Substitutions in a minibinder against a Rokubacteria DUF4166 protein

The surface covered by the binder lay on a DUF4166 domain-containing protein from unclassified Candidatus Rokubacteria. It combined a strand of alternating arginines and phenylalanines, a hydrophobic loop beside it, and the start of a helix. The binder was a helical protein of 85 residues. Nothing here rests on binding measurements: every structure and every outcome was computed.

Target sequence: MLSVIGGWHALARRFRSDDDIDGERFRFRSAGIGWGPFPVNYGNVIFATVGRRGLALSVFLPFRFMHPPLVIPWPAVERCEAVRVFWRRQVAVYVTGFRPRRLLFGGALGRAILATWTEARGRA

Starting binder: MSEEEIIEMIDDLEERYNEAINAPEEDVTMENFENMLEFVANFLASLGPISEKARAKLKKLVEKYEKSPDPNKKLIKIIKEKFGL

Predicted complex (target, then binder):
């Protein structure tokens, strides 16, 4: 819990934002945020929007305590890559200045993040 | 917690239910919906009485879930008793 809150808090110092962004919405998804070998430390509580400008993240309302909403612009994402963590296929998101920590997303959310970041990088 | 926030929670659960039925994937399953419905029901019960509008939305969601292929009948019964549905 403490390391999870610390990771979100570190991102919030730079990326806290209540802005809505346009994009594909995902509800009640899992994410791994912080240090560790396991792909998930936020189980089914993540809300995300993946759009042209970046990745918006928030948590399900009862757990929103100390988790301000985030908008991470694609320029702040230095690398996205498909990885395998244990038996799960994930997308690792490496935010500038957040290393060695990374964000891990699976399923359709992970695929959307990788595709959209790749498109944004091509335009830059 | 405001009425709008409670209604938002219930609406988000309904959308989660719709995803589990219409577009399932590894992290979007009926089991995950059922776990979250149980959590939200217990959380809302701990807040005391909820508005009629919120209760009506919860009733509609439970009725929708009850008609799904393999609903957890014990969970449904508990929720109906807790909220007078």
């Amino acid at each position: 819990m403490l390391s999870v809150i610390g990771g979100w808090h570190a991102l919030a110092r730079r990326f806290r934002s209540d802005d809505d962004i346009d994009g594909e919405r995902f509800r009640f998804r899992s994410a791994g945020i912080g240090w560790g070998p396991f792909p998930v430390n936020y189980g089914n509580v993540i809300f995300a929007t993946v759009g042209r400008r970046g990745l918006a993240l928030s948590v399900f309302l009862p757990f929103r305590f100390m988790h301000p909403p985030l908008v991470i612009p694609w320029p702040a994402v230095e690398r996205c890559e498909a990885v395998r963590v244990f038996w799960r296929r994930q997308v690792a998101v490496y935010v500038t200045g957040f290393r060695p920590r990374r964000l891990l997303f699976g399923g359709a959310l992970g695929r959307a993040i990788l595709a959209t970041w790749t498109e944004a990088r091509g335009r830059a | 917690m405001s009425e709008e926030e409670i209604i938002e929670m219930i609406d988000d659960l309904e959308e989660r239910y719709n995803e589990a039925i219409n577009a399932p994937e590894e992290d979007v399953t009926m089991e995950n919906f059922e776990n979250m419905l149980e959590f939200v029901a217990n959380f809302l019960a701990s807040l005391g009485p909820i508005s009629e509008k919120a209760r009506a939305k919860l009733k509609k969601l439970v009725e929708k879930y009850e008609k799904s292929p393999d609903p957890n009948k014990k969970l449904i019964k508990i929720i109906k008793e807790k909220f007078g549905l």

At the start, binder Met9, Met36, Phe39, Val40 and Phe43 covered the target loop from Phe60 to Phe63. Binder Asp12 and Arg16 lay against target Phe28, while Glu19 and Glu25 paired with target arginines. Each mutant was compared with its parent, the best design up to that point.

Mutant 1. With tyrosine in place of Met1, tryptophan in place of both Asp12 and Leu13, and histidine in place of Asn32, the binder was far less likely to bind, by the model. No reliable pose emerged. In the parent, Met1 had touched target Leu61, Asp12 had rested on Phe28 and Phe47, Leu13 had grazed Phe28, and Asn32 had met Asn44. Neighboring tryptophans may have crowded the first helix against the target, though no single substitution could be blamed.

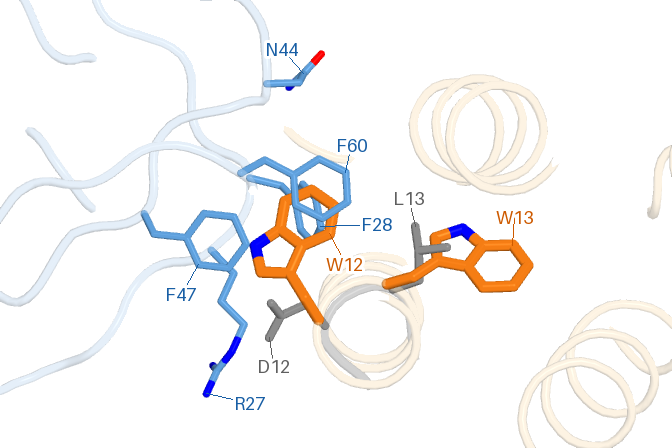
Tryptophan in place of Asp12 and Leu13, laid onto the parent's pose near target Phe28 and Phe47, with old side chains gray, new ones orange and target residues blue. Dashes in these pictures mark polar contacts in a single prediction; the text goes by what most predictions agree on, which may be fewer bonds.

Mutant 2. Aspartate in place of Glu25 and isoleucine in place of Phe39 left the modelled interface about as good as before. The shorter acid, in the loop after the first helix, kept the salt bridge to target Arg111 and the hydrogen bond to the Ala108 backbone, but no longer reached Arg29. Ile39 held target Phe63 and let go of Pro62. The parent was retained.

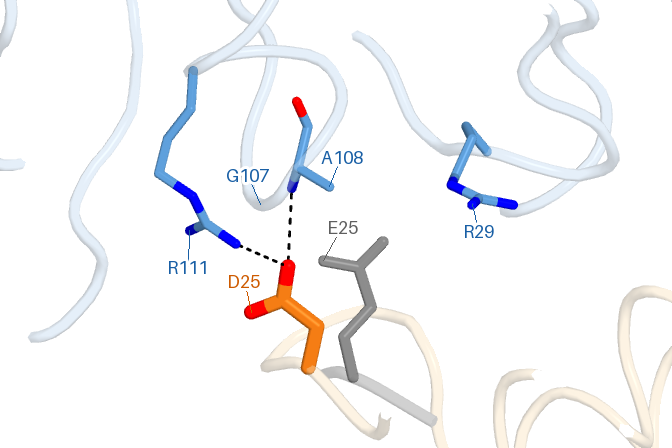
Aspartate in place of Glu25, with target Arg29, Ala108 and Arg111.

Mutant 3. Arginine in place of Glu5 and tyrosine in place of Val28 made the modelled interface deteriorate sharply. Glu5 had lain against target Leu61 and Val28 against Arg29, but the mutant could not be placed with confidence. Added positive charge near an arginine-rich surface, or a ring too large for the valine's space, could have been responsible.

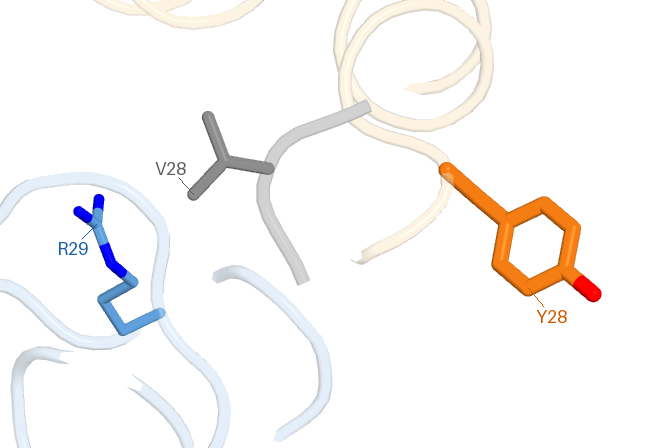
Tyrosine in place of Val28, laid onto the parent's pose beside target Arg29.

Mutant 4. Aspartate in place of Glu25, this time with serine in place of Asn32, was about as likely to bind as the parent, by the model. Asp25 again held target Arg111 and Ala108, and binder Glu26 gained a hydrogen bond to the Gly107 backbone. Ser32, on the second helix, only brushed target Asn44, which suggested that close contact there was dispensable. Neither substitution was kept.

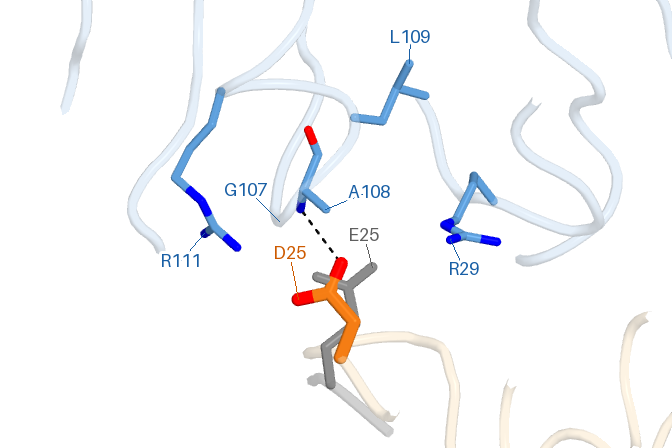
Aspartate in place of Glu25, near target Gly107, Ala108 and Arg111.

Mutant 5. The binder with isoleucine in place of Asp12 and phenylalanine in place of Glu26 was much less likely to bind, by the model. It had no dependable pose. Asp12 had sat on target Phe28 and Phe47, and Glu26 had formed a salt bridge with Arg88. Isoleucine might seem a natural partner for those rings, but the substitutions together stripped acids from a binder facing a basic surface, a plausible cause of the loss.

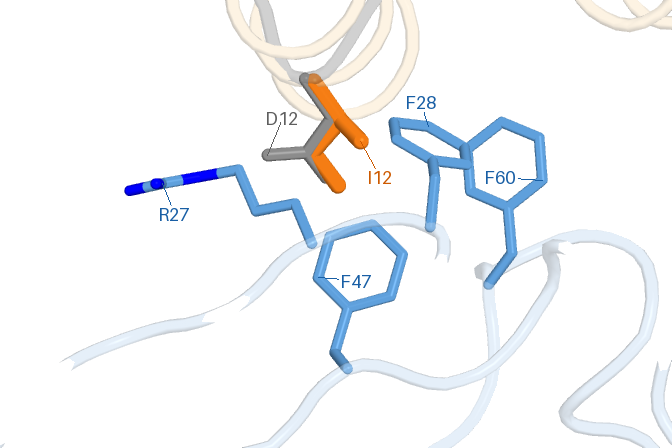
Isoleucine in place of Asp12, laid onto the parent's pose near target Arg27, Phe28 and Phe47.

Mutant 6. When aspartate in place of Glu25 was combined with isoleucine in place of Met36, the modelled interface improved greatly. Asp25 made its familiar bonds to target Arg111 and Ala108. Ile36 stayed on Phe28 and Asn44 but left Phe60, while binder Val40 reached Phe28 and Glu26 lost its bridge to Arg88. Asp25 had brought no gain in its earlier pairings, which pointed to the isoleucine, alone or in combination. A stiffer, branched side chain may have seated the second helix better. This mutant became the parent.

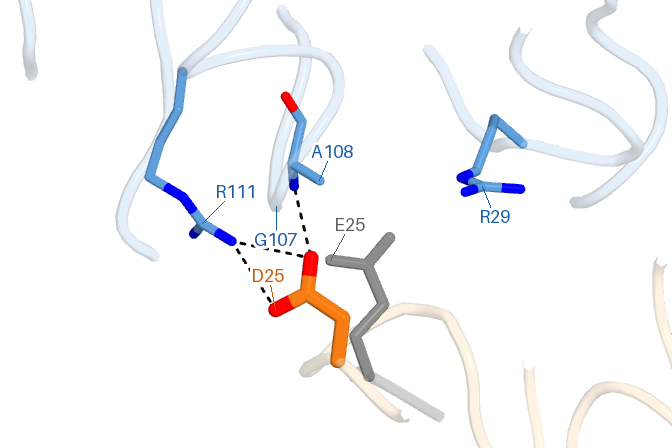
Aspartate in place of Glu25, shown with target Gly107, Ala108 and Arg111.

Mutant 7. Aspartate in place of both Glu26 and Asn32 made the binder less likely to bind, by the model. Glu26 had been hydrogen-bonded to the backbone of target Gly107, whereas Asp26 found no lasting partner. Asp32 sat closer against target Asn44 than the asparagine had. The lost loop contact may have mattered in this combination, but the two effects could not be separated.

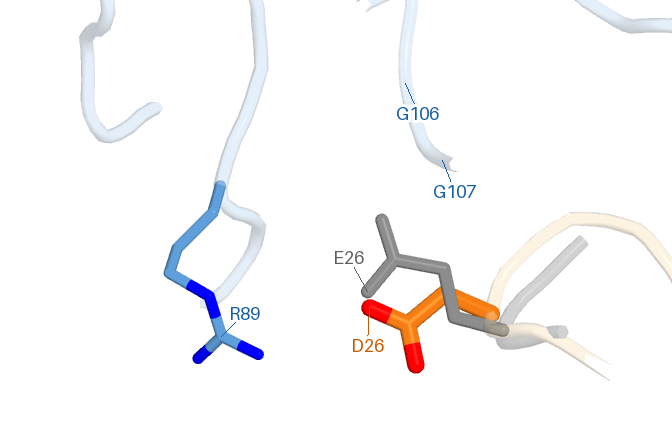
Aspartate in place of Glu26, near target Gly106 and Gly107.

Mutant 8. Lysine in place of Arg16, methionine in place of Glu19, valine in place of Asp27 and leucine in place of Ile36 caused a steep deterioration of the modelled interface. No trustworthy pose remained. In the parent, Arg16 and Ile36 had both touched target Phe28, Glu19 had paired with Arg29, and Asp27 had skimmed Gly106 and Gly107. Removing acids while leaving a positive charge near Arg29 probably hurt, although the leucine might also have contributed.

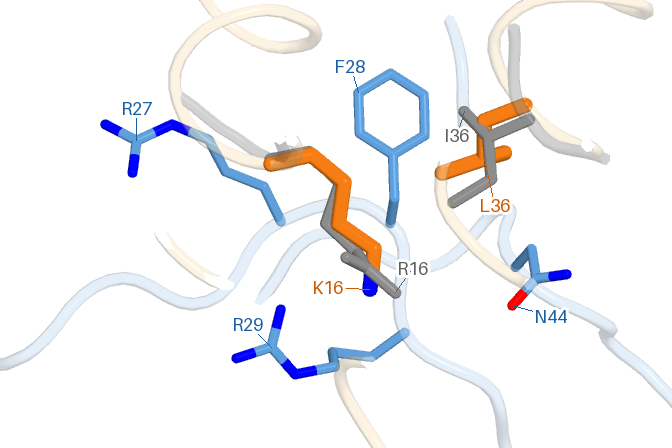
Lysine in place of Arg16 and leucine in place of Ile36, laid onto the parent's pose around target Phe28, Arg29 and Asn44.

Mutant 9. With glutamate in place of Asp12 and aspartate in place of Glu26, the modelled interface deteriorated. Like Asp12 in this parent, Glu12 paired with target Arg27 and lay on Phe28 and Phe47, and it reached Arg25 as well. Asp26 again lost hold of Gly107, and binder Val40 came off Phe28. An extra salt bridge was thus no guarantee of a better design.

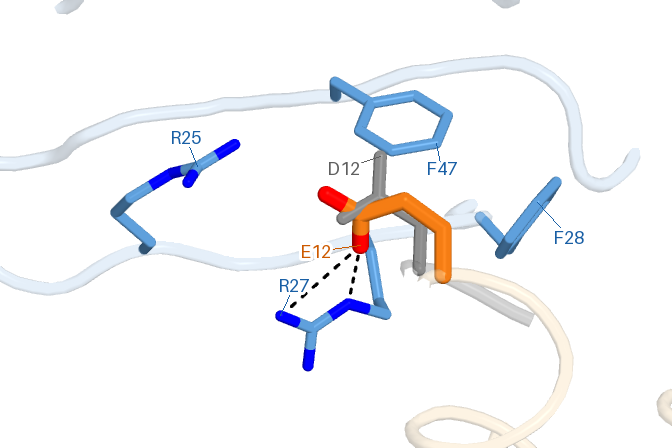
Glutamate in place of Asp12, among target Arg25, Arg27, Phe28 and Phe47.

Mutant 10. Phenylalanine in place of Arg16, together with aspartate in place of Glu26, was more likely to bind, by the model. Arg16 had lain on target Phe28 with its charge close to Arg29. Phe16 kept the ring contact without that repulsion, a likely source of the gain. This time Asp26 preserved the bond to the Gly107 backbone, so the shorter acid could evidently reach in a suitable setting. Binder Asp27 also gained hydrogen bonds to target Ser30. Both substitutions were carried forward.

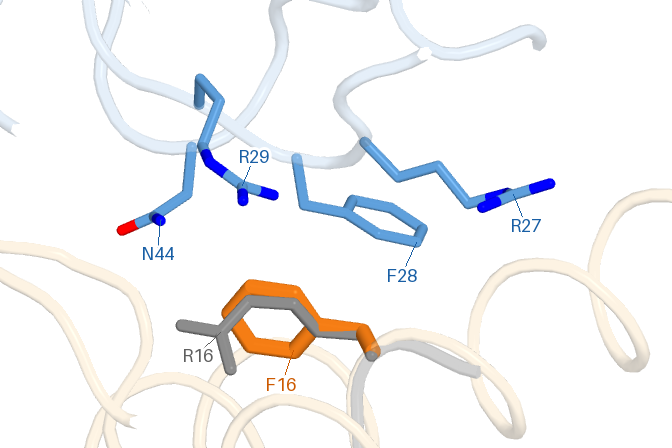
Phenylalanine in place of Arg16, beside target Phe28 and Arg29.

Mutant 11. The modelled interface deteriorated badly with threonine in place of Asp25 and isoleucine in place of Phe43. Thr25 lost the salt bridge to target Arg111 and the hydrogen bond to Ala108, and neighboring Asp26 lost its bond to Gly107. Ile43 still touched target Pro62, as the phenylalanine had. The contacts pointed mainly to the missing carboxylate, which had apparently anchored the loop.

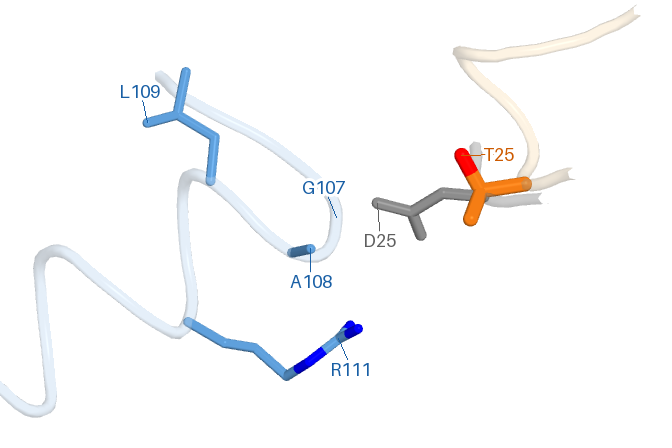
Threonine in place of Asp25, near target Ala108 and Arg111.

Mutant 12. Tryptophan in place of Phe16 and alanine in place of Asn32 gave a binder less likely to bind, by the model. The larger ring spread from target Phe28 onto Arg27 and Asn44, while Ala32 could not make the asparagine's hydrogen bond to Asn44. Further away, binder Asp25 lost its bridge to Arg111. Broader local contact may have come at the price of shifting the loop.

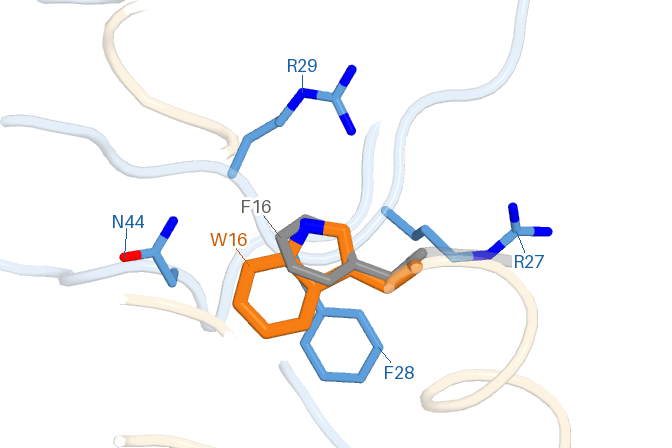
Tryptophan in place of Phe16, with target Arg27, Phe28 and Asn44.

Mutant 13. With tyrosine in place of Glu5 and arginine in place of Asp12, the binder became far less likely to bind, by the model. Tyr5 kept the contact with target Leu61. Arg12 still lay on Phe28 and Phe47, but the salt bridge to Arg27 was gone, and binder Asp25 lost its hydrogen bond to Ala108. Reversing the charge beside Arg27 seemed the likelier fault.

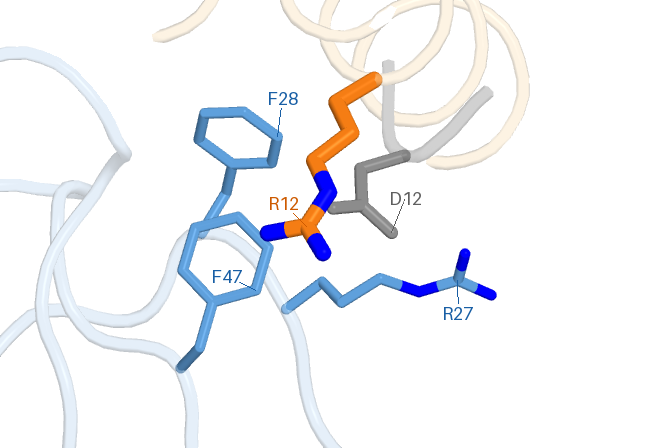
Arginine in place of Asp12, near target Arg27, Phe28 and Phe47.

Mutant 14. Serine in place of Asp25 and alanine in place of Val40 led the modelled interface to deteriorate. Ala40 remained against target Phe60, as the valine had been. Ser25, like threonine before it, kept no steady hold on Ala108 or Arg111, and Asp26 again lost its bond to Gly107. A small hydroxyl side chain appeared to be a poor stand-in for the acid.

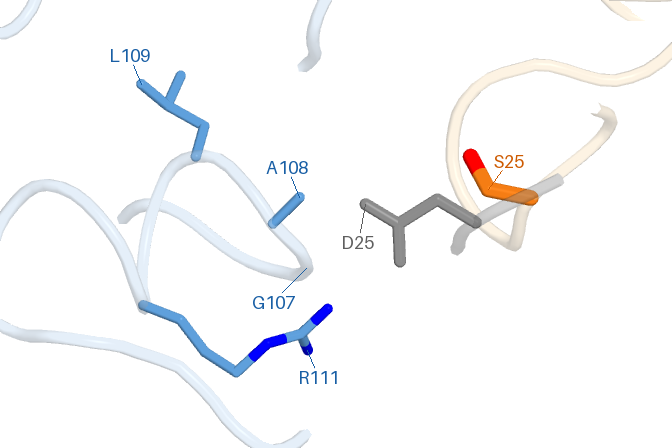
Serine in place of Asp25, near target Ala108 and Arg111.

Mutant 15. Glutamate in place of Asp27 and isoleucine in place of Val28 left the binder much less likely to bind, by the model. Glu27 preserved the hydrogen bonds to target Ser30 and Asn44, and Ile28 added Phe28 to the valine's contact with Arg29. Elsewhere, salt bridges formed while some packing was lost, including binder Met9 on target Leu61. These contacts did not explain so large a drop.

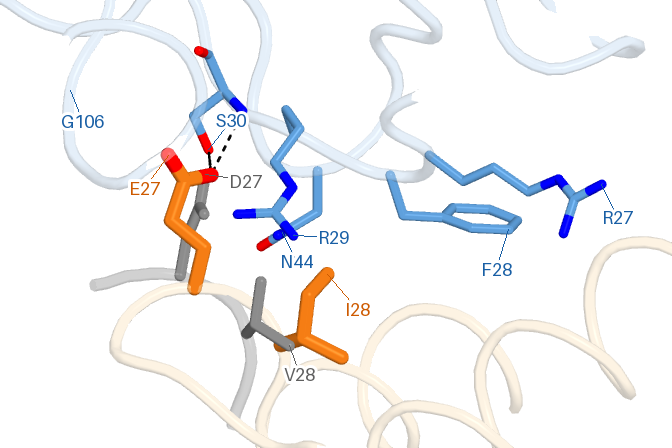
Glutamate in place of Asp27 and isoleucine in place of Val28, with target Phe28, Arg29, Ser30 and Asn44.

Mutant 16. With valine in place of Ala20, lysine in place of Ala23, aspartate in place of Asn32 and glutamate in place of Ile78, the modelled interface improved. Lys23 formed a salt bridge with target Glu24, where alanine had made no steady contact. Asp32 stayed against Asn44 without the hydrogen bond, and positions 20 and 78 remained off the target. The loop rearranged, with Asp26 pairing with Arg29 and replacing Asp25 at the Ala108 backbone. Better charge matching was a plausible reason, but no substitution was tested alone. All four were kept.

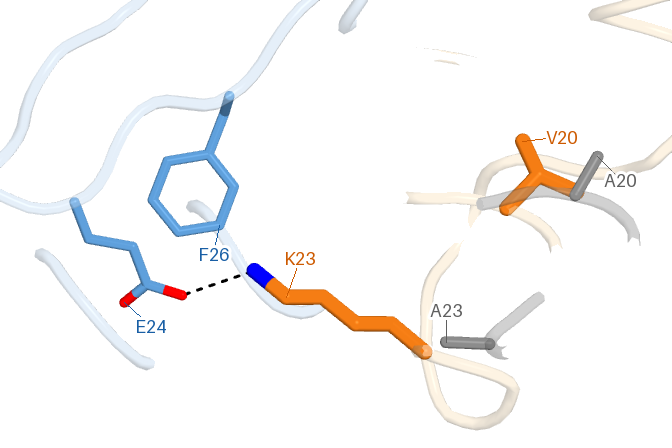
Lysine in place of Ala23 and valine in place of Ala20, near target Glu24 and Phe26.

Mutant 16 was the best design overall. It had a confidently modelled interface and was far more likely to bind than the starting binder, by the model. It differed from the start by Phe16, Val20, Lys23, Asp25, Asp26, Asp32, Ile36 and Glu78.

Final binder: MSEEEIIEMIDDLEEFYNEVINKPDDDVTMEDFENILEFVANFLASLGPISEKARAKLKKLVEKYEKSPDPNKKLIKEIKEKFGL

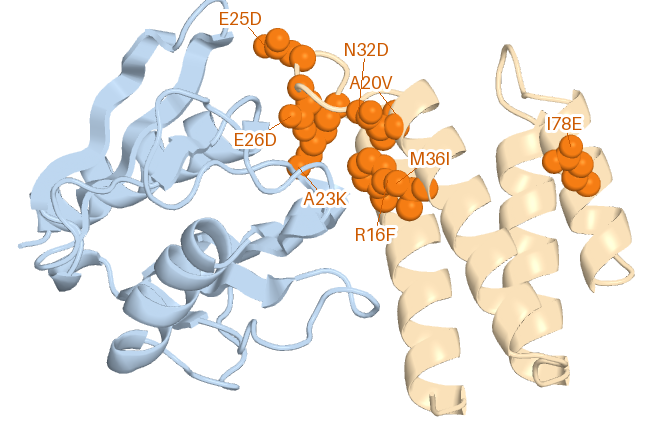
The final complex, with the target pale blue, the binder pale orange and side chains that differ from the start as orange spheres.

For this target, the predictions favored a hydrophobic center bordered by acids. Binder Phe16 and Ile36 covered target Phe28, while Met9, Phe39 and Phe43 covered the loop around Pro62. Among the acids, Asp12 paired with target Arg27, Glu19 with Arg27 and Arg29, Asp26 with Arg29, and Asp25 with Arg111. The favored positive charge, Lys23, faced target Glu24. Aspartate at binder positions 26 and 32 helped or hurt only as part of a combination, appearing in both better and worse designs.

The predictions argued against positive charge at binder positions 12 and 16, against losing the acid at 25, and against larger side chains at 16, 27 and 28 than phenylalanine, aspartate and valine respectively. Every mutant that replaced Asp12 also fared worse. Because substitutions always came in groups, these preferences remained inferences.